# Side-chain replacements in a minibinder for a START-like domain protein

The target was a START-like domain-containing protein from *Leyella lascolaii*.

Target sequence: MKKEKIVIEQRLNSKSPNIIWNLIGTPEGMGKWLADEIEQENDRLTFTWGKVWSNHEIRHARVIECEKFCNIRFVWEDEKEENTYVDLRMERNTLTGDFTLHITDFAEEEDVDALQSIWAENMKRLHHTSGL

Starting binder sequence: GEEEIDKFFKNFKFDPPKRRYYRAKISKILEKFVELGISLEEVLEMVEKEAKKYGVDPDDLKVLKEMFKEVYEEVKNR

A model of the two together, with the target as the first chain:
Amino acid sequence: MKKEKIVIEQRLNSKSPNIIWNLIGTPEGMGKWLADEIEQENDRLTFTWGKVWSNHEIRHARVIECEKFCNIRFVWEDEKEENTYVDLRMERNTLTGDFTLHITDFAEEEDVDALQSIWAENMKRLHHTSGL
Amino acid sequence: GEEEIDKFFKNFKFDPPKRRYYRAKISKILEKFVELGISLEEVLEMVEKEAKKYGVDPDDLKVLKEMFKEVYEEVKNR
């Protein structure tokens, strides 16, 4: 089954590469907006959504790229489709000093709208928790 | 309407890794229902009807009904 590429761009309210990198490139930071908890052991990330005493979801990923102040890219371990990934990339506008977050993800056609809604909620959470 | 719930259950097979996708799809459906003043009880009746139509496993239906209930309250409180 073919998956479609989704690209989301979001201008951020920070000119600090350290603040942004701590939020997108570390498990503690990603746990503030991408999931309710993220743990990392070596190149393996474990995402948890929901509460332990109710319905919750755990998903594992493997980091395949990580360059400080640039991007982190990971692949879900349960993913069957080749050449899919999640990429979180920060890019600075040299004229304004503002950063943009570039998100790349993949979904089956029937799930594209749902995935876009999920990222929209993640971005709301990023703004709420960090001001970005 | 009821056709959006029908579409949700057509060819449905509960896949635990996709829970967040189901919640997102349900949220889209329920935004319309809440806007139209459709009650939670009416929503759950439609859910049960459509799930039975497509033979959804009773244990999965229990999880899904709770999910619809949770999302309905979230949407109503926006």

All structures and all effects of sequence changes described here were computed by a predictive model, not measured.

1. The first variant changed binder Arg19 to Lys, Arg20 to Asn and Lys28 to Arg. By the model, it was far less likely to bind than the starting design, which remained the template for further changes. All three positions lay in helix 2, but only Arg20 had made substantial contact, lying against target Trp49, Glu57 and Ile118. The variant could not be placed reliably on the target, perhaps because the short, neutral Asn lacked the reach and charge of arginine.

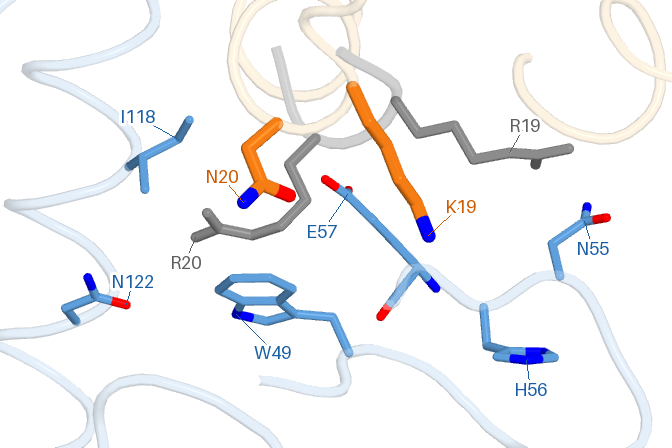
Arg19 to Lys and Arg20 to Asn, laid onto the earlier pose near target Trp49, Glu57 and Ile118, with old side chains gray, new ones orange and target residues blue. The close-ups each come from a single predicted structure, whose polar contacts are dashed; the text counts only contacts that most of the models share.

2. Changing Pro16 to Glu and Lys18 to Glu, in the loop before helix 2, was predicted to be deleterious. Pro16 had only grazed target Glu57, whereas Lys18 had formed salt bridges with target Glu108 and Asp111. No dependable pose emerged. Both replacements brought negative charge toward acidic residues, making repulsion a plausible cause, and neither was kept.

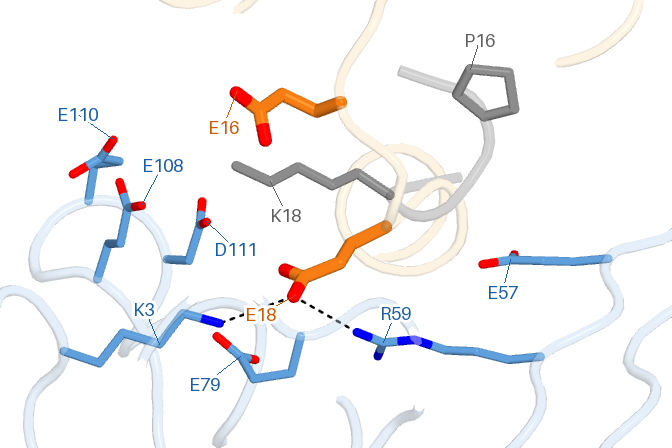
Pro16 to Glu and Lys18 to Glu, with target Glu57, Glu108 and Asp111.

3. Lys18 to Glu, paired this time with Glu66 to Leu in helix 4, made the binder less likely to bind, by the model. Its position on the target was again uncertain, and the template was retained. Since Glu66 had scarcely reached target Asn55, the charge reversal shared with the previous variant was the likelier cause.

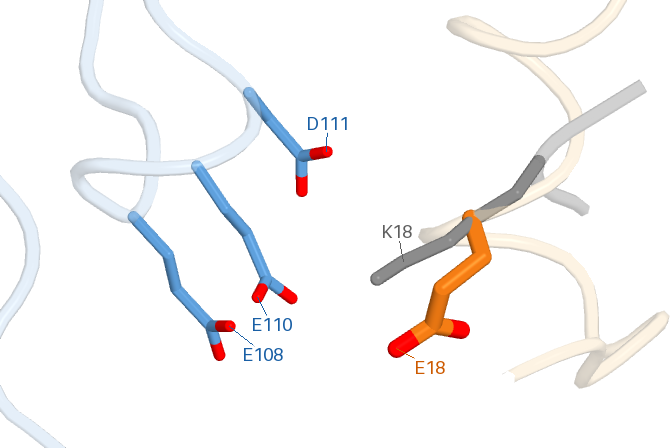
Lys18 to Glu, with target Glu108, Glu110 and Asp111.

4. The model judged Pro16 to Lys together with Lys25 to Glu deleterious. In the template, Lys25 had extended from helix 2 to pair with target Asp111 and rest against Ala114. Glutamate could not form that salt bridge, and a new positive charge at the peripheral position 16 apparently did not compensate. The variant had no well-defined pose and was dropped.

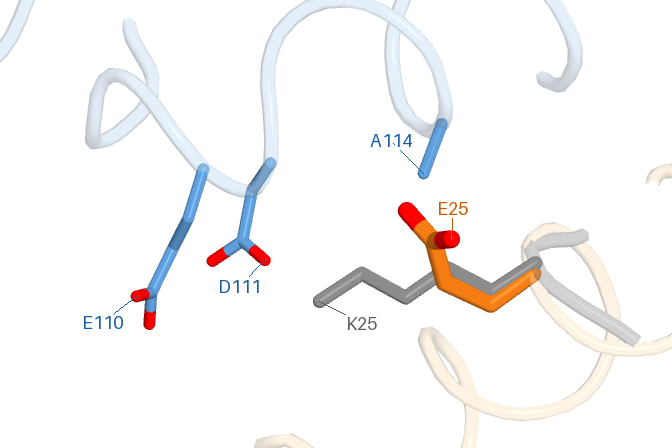
Lys25 to Glu, laid onto the earlier pose beside target Glu110, Asp111 and Ala114.

5. With Arg20 changed to Met and Tyr21 to Arg, the binder was less likely to bind, by the model, and the template stood. Tyr21 had covered target Asp111, Leu115 and Ile118. The replacements removed a positive charge near target Glu57 and introduced one beside two hydrophobic residues. Either might explain why the model could not settle on a pose.

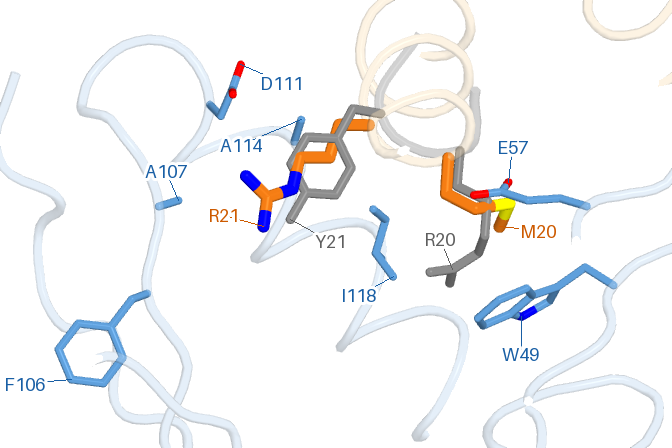
Arg20 to Met and Tyr21 to Arg, with target Trp49, Glu57, Asp111 and Ile118.

6. A variant combining Arg20 to Phe, Ala24 to Arg and Lys28 to Glu was predicted to be deleterious and was set aside. Ala24 had sat against target Ala114, where a long charged side chain might be awkward to accommodate, while Lys28 had no stable partner. With Arg20 also gone and no trustworthy pose, the effects could not be separated.

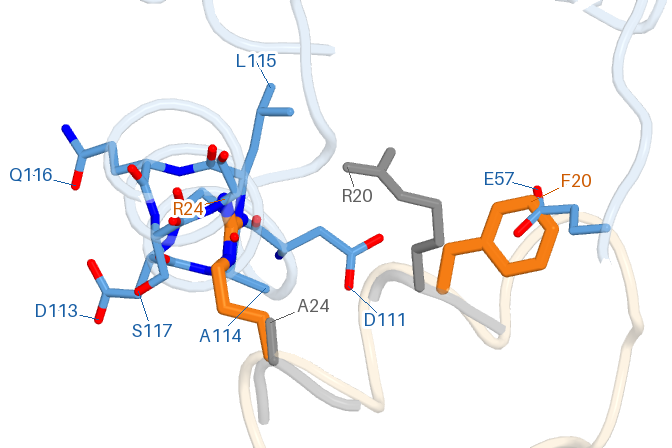
Arg20 to Phe and Ala24 to Arg, laid onto the earlier pose near target Glu57, Ala114 and Ile118.

7. Replacing Arg20 with Asp and Ala24 with Asp was strongly deleterious in the prediction. One carboxylate took a position facing target Trp49, Glu57 and Ile118, and the other a position facing Ala114. Short acidic side chains probably suited neither nonpolar surfaces nor an acidic neighbor. No reliable complex was obtained, and the starting design remained the template.

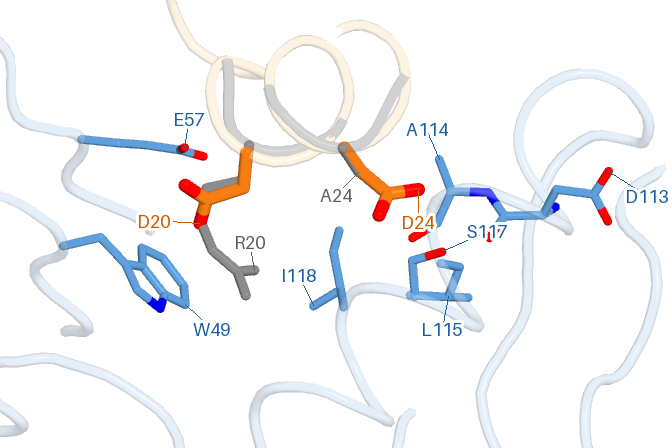
Arg20 to Asp and Ala24 to Asp, laid onto the earlier pose near target Trp49, Glu57, Ala114 and Ile118.

8. Pro17 to Ile and Arg19 to Ile gave a variant far more likely to bind, by the model, and it became the template. Pro17 had only brushed target Glu57 and Asp78, but Ile17 lay firmly against Arg59 and Asp78. Ile19, like its predecessor, made only glancing contact. The unchanged binder Arg20 gained a salt bridge and a backbone hydrogen bond with target Glu57, although it also approached the like-charged Arg59. Together, the replacements may have seated the loop and the start of helix 2 better against the target strand.

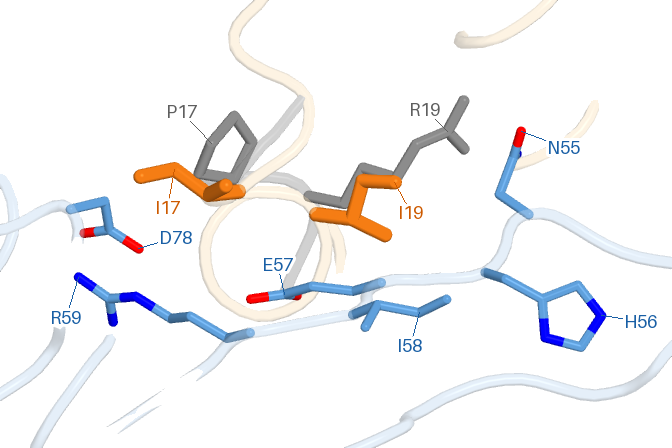
Pro17 to Ile and Arg19 to Ile, with target His56, Glu57, Arg59 and Asp78.

9. Three replacements, Ile17 to His, Glu66 to Gln and Met67 to Ile, were jointly predicted to be beneficial and were carried forward. His17 kept the contacts with target Arg59 and Asp78, offering a polar ring that might suit these charged neighbors. In helix 4, Gln66 and Ile67 both met target Asn55, where their predecessors in the template had made no consistent contact. The gain could have come from either region.

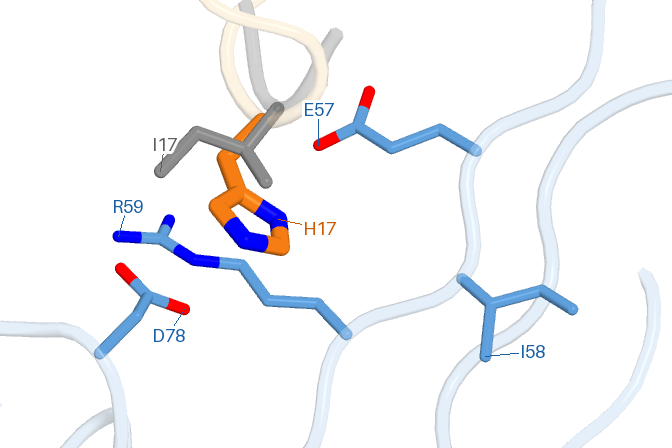
Ile17 to His, with target Glu57, Arg59 and Asp78.

10. Changing His17 to Arg, Arg20 to Phe and Ile67 to Ser left the binder much less likely to bind, by the model, so the template was kept. Phenylalanine could not reproduce the salt bridge to target Glu57, Arg17 risked repulsion from target Arg59, and serine offered less surface to target Asn55. These explanations remained tentative because the variant had no reliable pose.

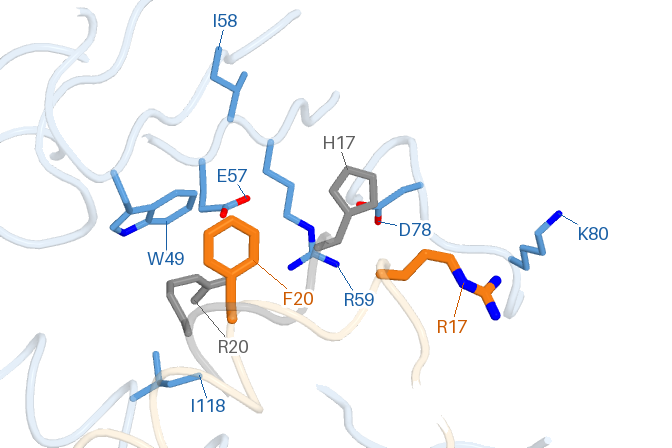
His17 to Arg and Arg20 to Phe, with target Trp49, Glu57, Arg59 and Asp78.

11. The single replacement Arg20 to Leu was predicted to be strongly deleterious and was not adopted. Leu20 still touched target Trp49 and kept the backbone hydrogen bond to Glu57, but it lost the salt bridge and the contact with Ile118. Binder Tyr21 also lost contact with target Ala114. This variant isolated position 20 and suggested that arginine's length and charge outweighed any repulsion from target Arg59, consistent with the earlier Asn, Met, Phe and Asp variants.

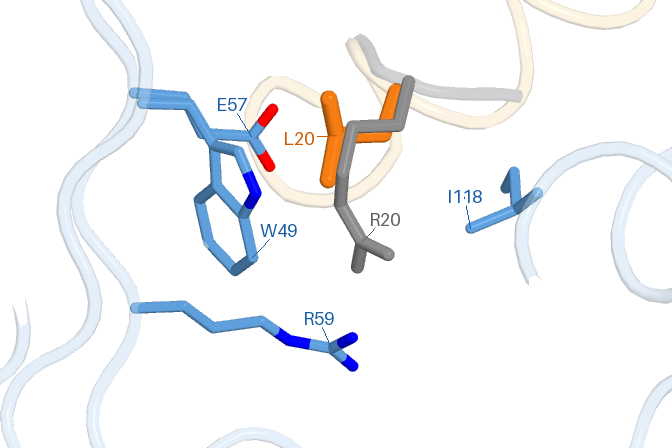
Arg20 to Leu, with target Trp49, Glu57, Arg59 and Ile118.

12. Lys28 to Phe, also made alone, was beneficial according to the model and entered the template. Where lysine had found no steady partner, the aromatic ring lay across Asp113, Ala114 and Ser117 of the target helix, probably helping by extending the buried surface. Farther away, binder His17 gained a hydrogen bond to the backbone of target Ile58, and the backbone of Ile19 gained one to target Glu57. Binder Tyr21 lost its contact with target Ala114.

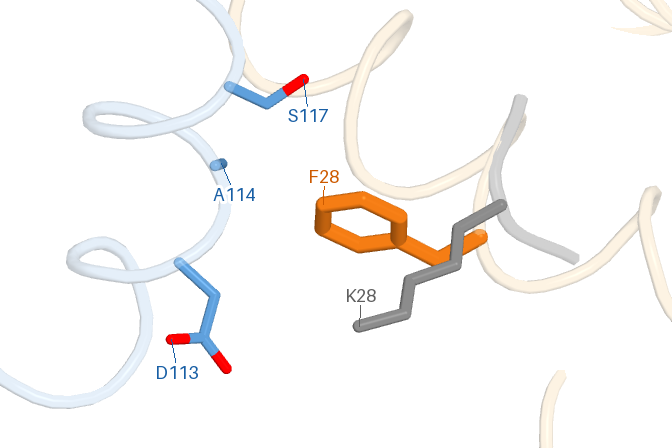
Lys28 to Phe, with target Asp113, Ala114 and Ser117.

13. A variant with Tyr21 to Ile and binder Asp57 to Lys was more likely to bind, by the model, and became the template. Ile21 kept tyrosine's contacts with target Asp111, Leu115 and Ile118 and added Ala114, suggesting that a compact branched side chain fitted this largely nonpolar patch. Binder Lys18 regained its salt bridge with target Glu108, Arg20 lay against target Glu57, and Lys25 hydrogen-bonded to the backbone of target Glu110. Binder Val63 lost a backbone hydrogen bond to target Asn55, and Gln66 lost contact with it. Loop position 57 made no stable contact in either form, although a more favorable overall charge could have contributed.

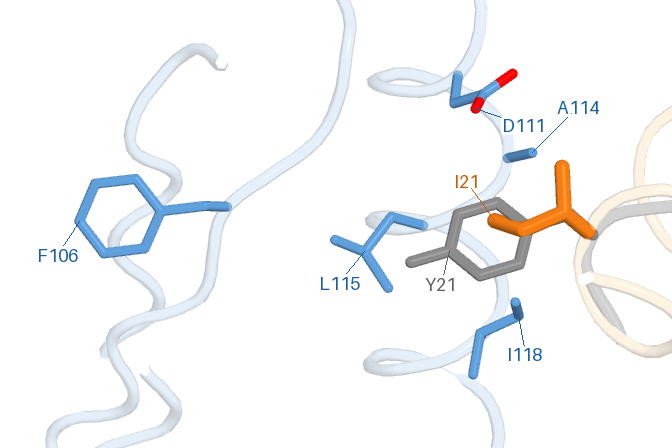
Tyr21 to Ile, with target Asp111, Ala114, Leu115 and Ile118.

14. The conservative replacements Arg23 to Lys, binder Asp59 to Glu and Val63 to Ile were together predicted to be about neutral. Lys23, in helix 2, gained a hydrogen bond to the backbone of target Asn55. In helix 4, Ile63 touched Asn55 less than valine had, Ile67 returned to contact with it, and position 59 remained without a partner. These small changes may have offset one another, and the template was unchanged.

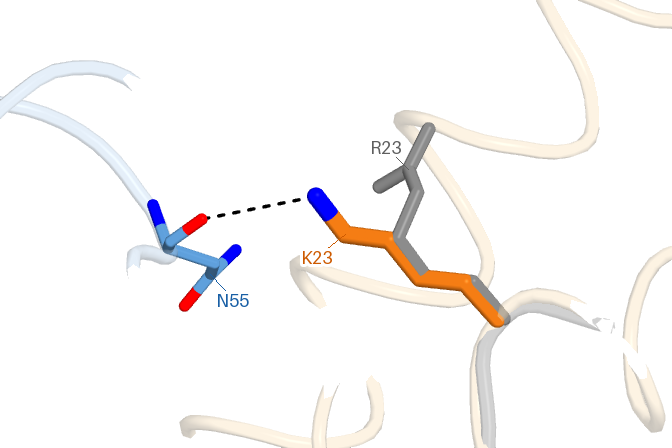
Arg23 to Lys, with target Asn55.

15. His17 to Arg, Lys25 to His and Val63 to Ser made a variant that the model found far less likely to bind, and it was discarded. Arg17 left target Arg59 and Asp78 and only skimmed Glu57. His25 gave up the salt bridge to target Asp111 and the hydrogen bond to Glu110, making only faint contact with Ala114 and Ser117. Binder Lys18 also lost target Glu108, and Ile21 lost target Leu115. New hydrogen bonds from Ser63 to target Asn55 and from binder Glu70 to target Ser54 apparently could not make up for these losses.

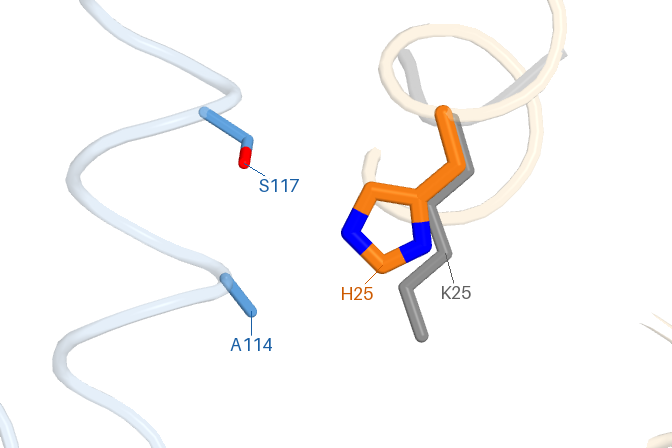
Lys25 to His, with the old binder laid onto the new pose beside target Ala114 and Ser117.

16. Ala24 to Met with Glu70 to His had an essentially neutral predicted effect, leaving the template in place. Met24 reached beyond target Ala114 to Ser117, Ile118 and Glu121, but binder Arg20 lost its own contact with Ile118, so methionine may have taken over surface already in use. His70, in helix 4, merely grazed target Asn55, as Glu70 had grazed Ser54. Binder Ile19 and Ile67 gained contact with Asn55, without evident net benefit.

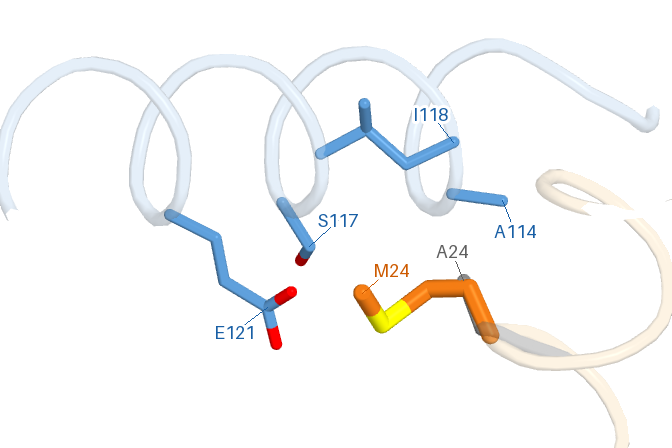
Ala24 to Met, with target Ala114, Ser117, Ile118 and Glu121.

The best design overall was variant 13, which had a confidently predicted interface and was far more likely to bind than the starting design, by the model. It carried Pro17 to His, Arg19 to Ile, Tyr21 to Ile, Lys28 to Phe, Asp57 to Lys, Glu66 to Gln and Met67 to Ile.

Final binder sequence: GEEEIDKFFKNFKFDPHKIRIYRAKISFILEKFVELGISLEEVLEMVEKEAKKYGVKPDDLKVLKQIFKEVYEEVKNR

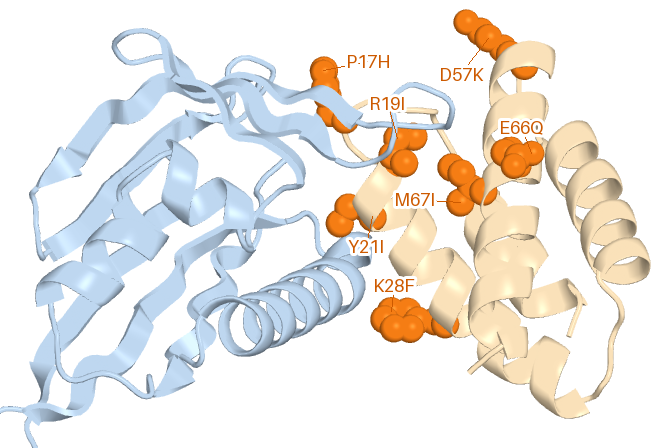
The final complex, with the target pale blue, the binder pale orange and side chains that differ from the start shown as orange spheres.

The predictions favored an interface carried by binder helix 2 and the loop before it. The clearest preferences, each tested alone, were for arginine at position 20, spanning target Trp49, Glu57 and Ile118, and for phenylalanine over lysine at position 28, against target Asp113, Ala114 and Ser117. Combined replacements pointed to lysines at 18 and 25 for the acidic target residues Glu108 and Asp111, and to isoleucine at 21 for target Ala114, Leu115 and Ile118. They also favored histidine or isoleucine at 17, beside target Arg59 and Asp78, with isoleucine at 19. Alanine sufficed at 24, and helix 4 contacts with target Asn55 appeared secondary.

The predictions argued most firmly against replacing Arg20. Acidic residues at 18 or 25, arginine at 17 or 21, and charged residues at 24 also appeared best avoided, although each was tested only alongside other replacements.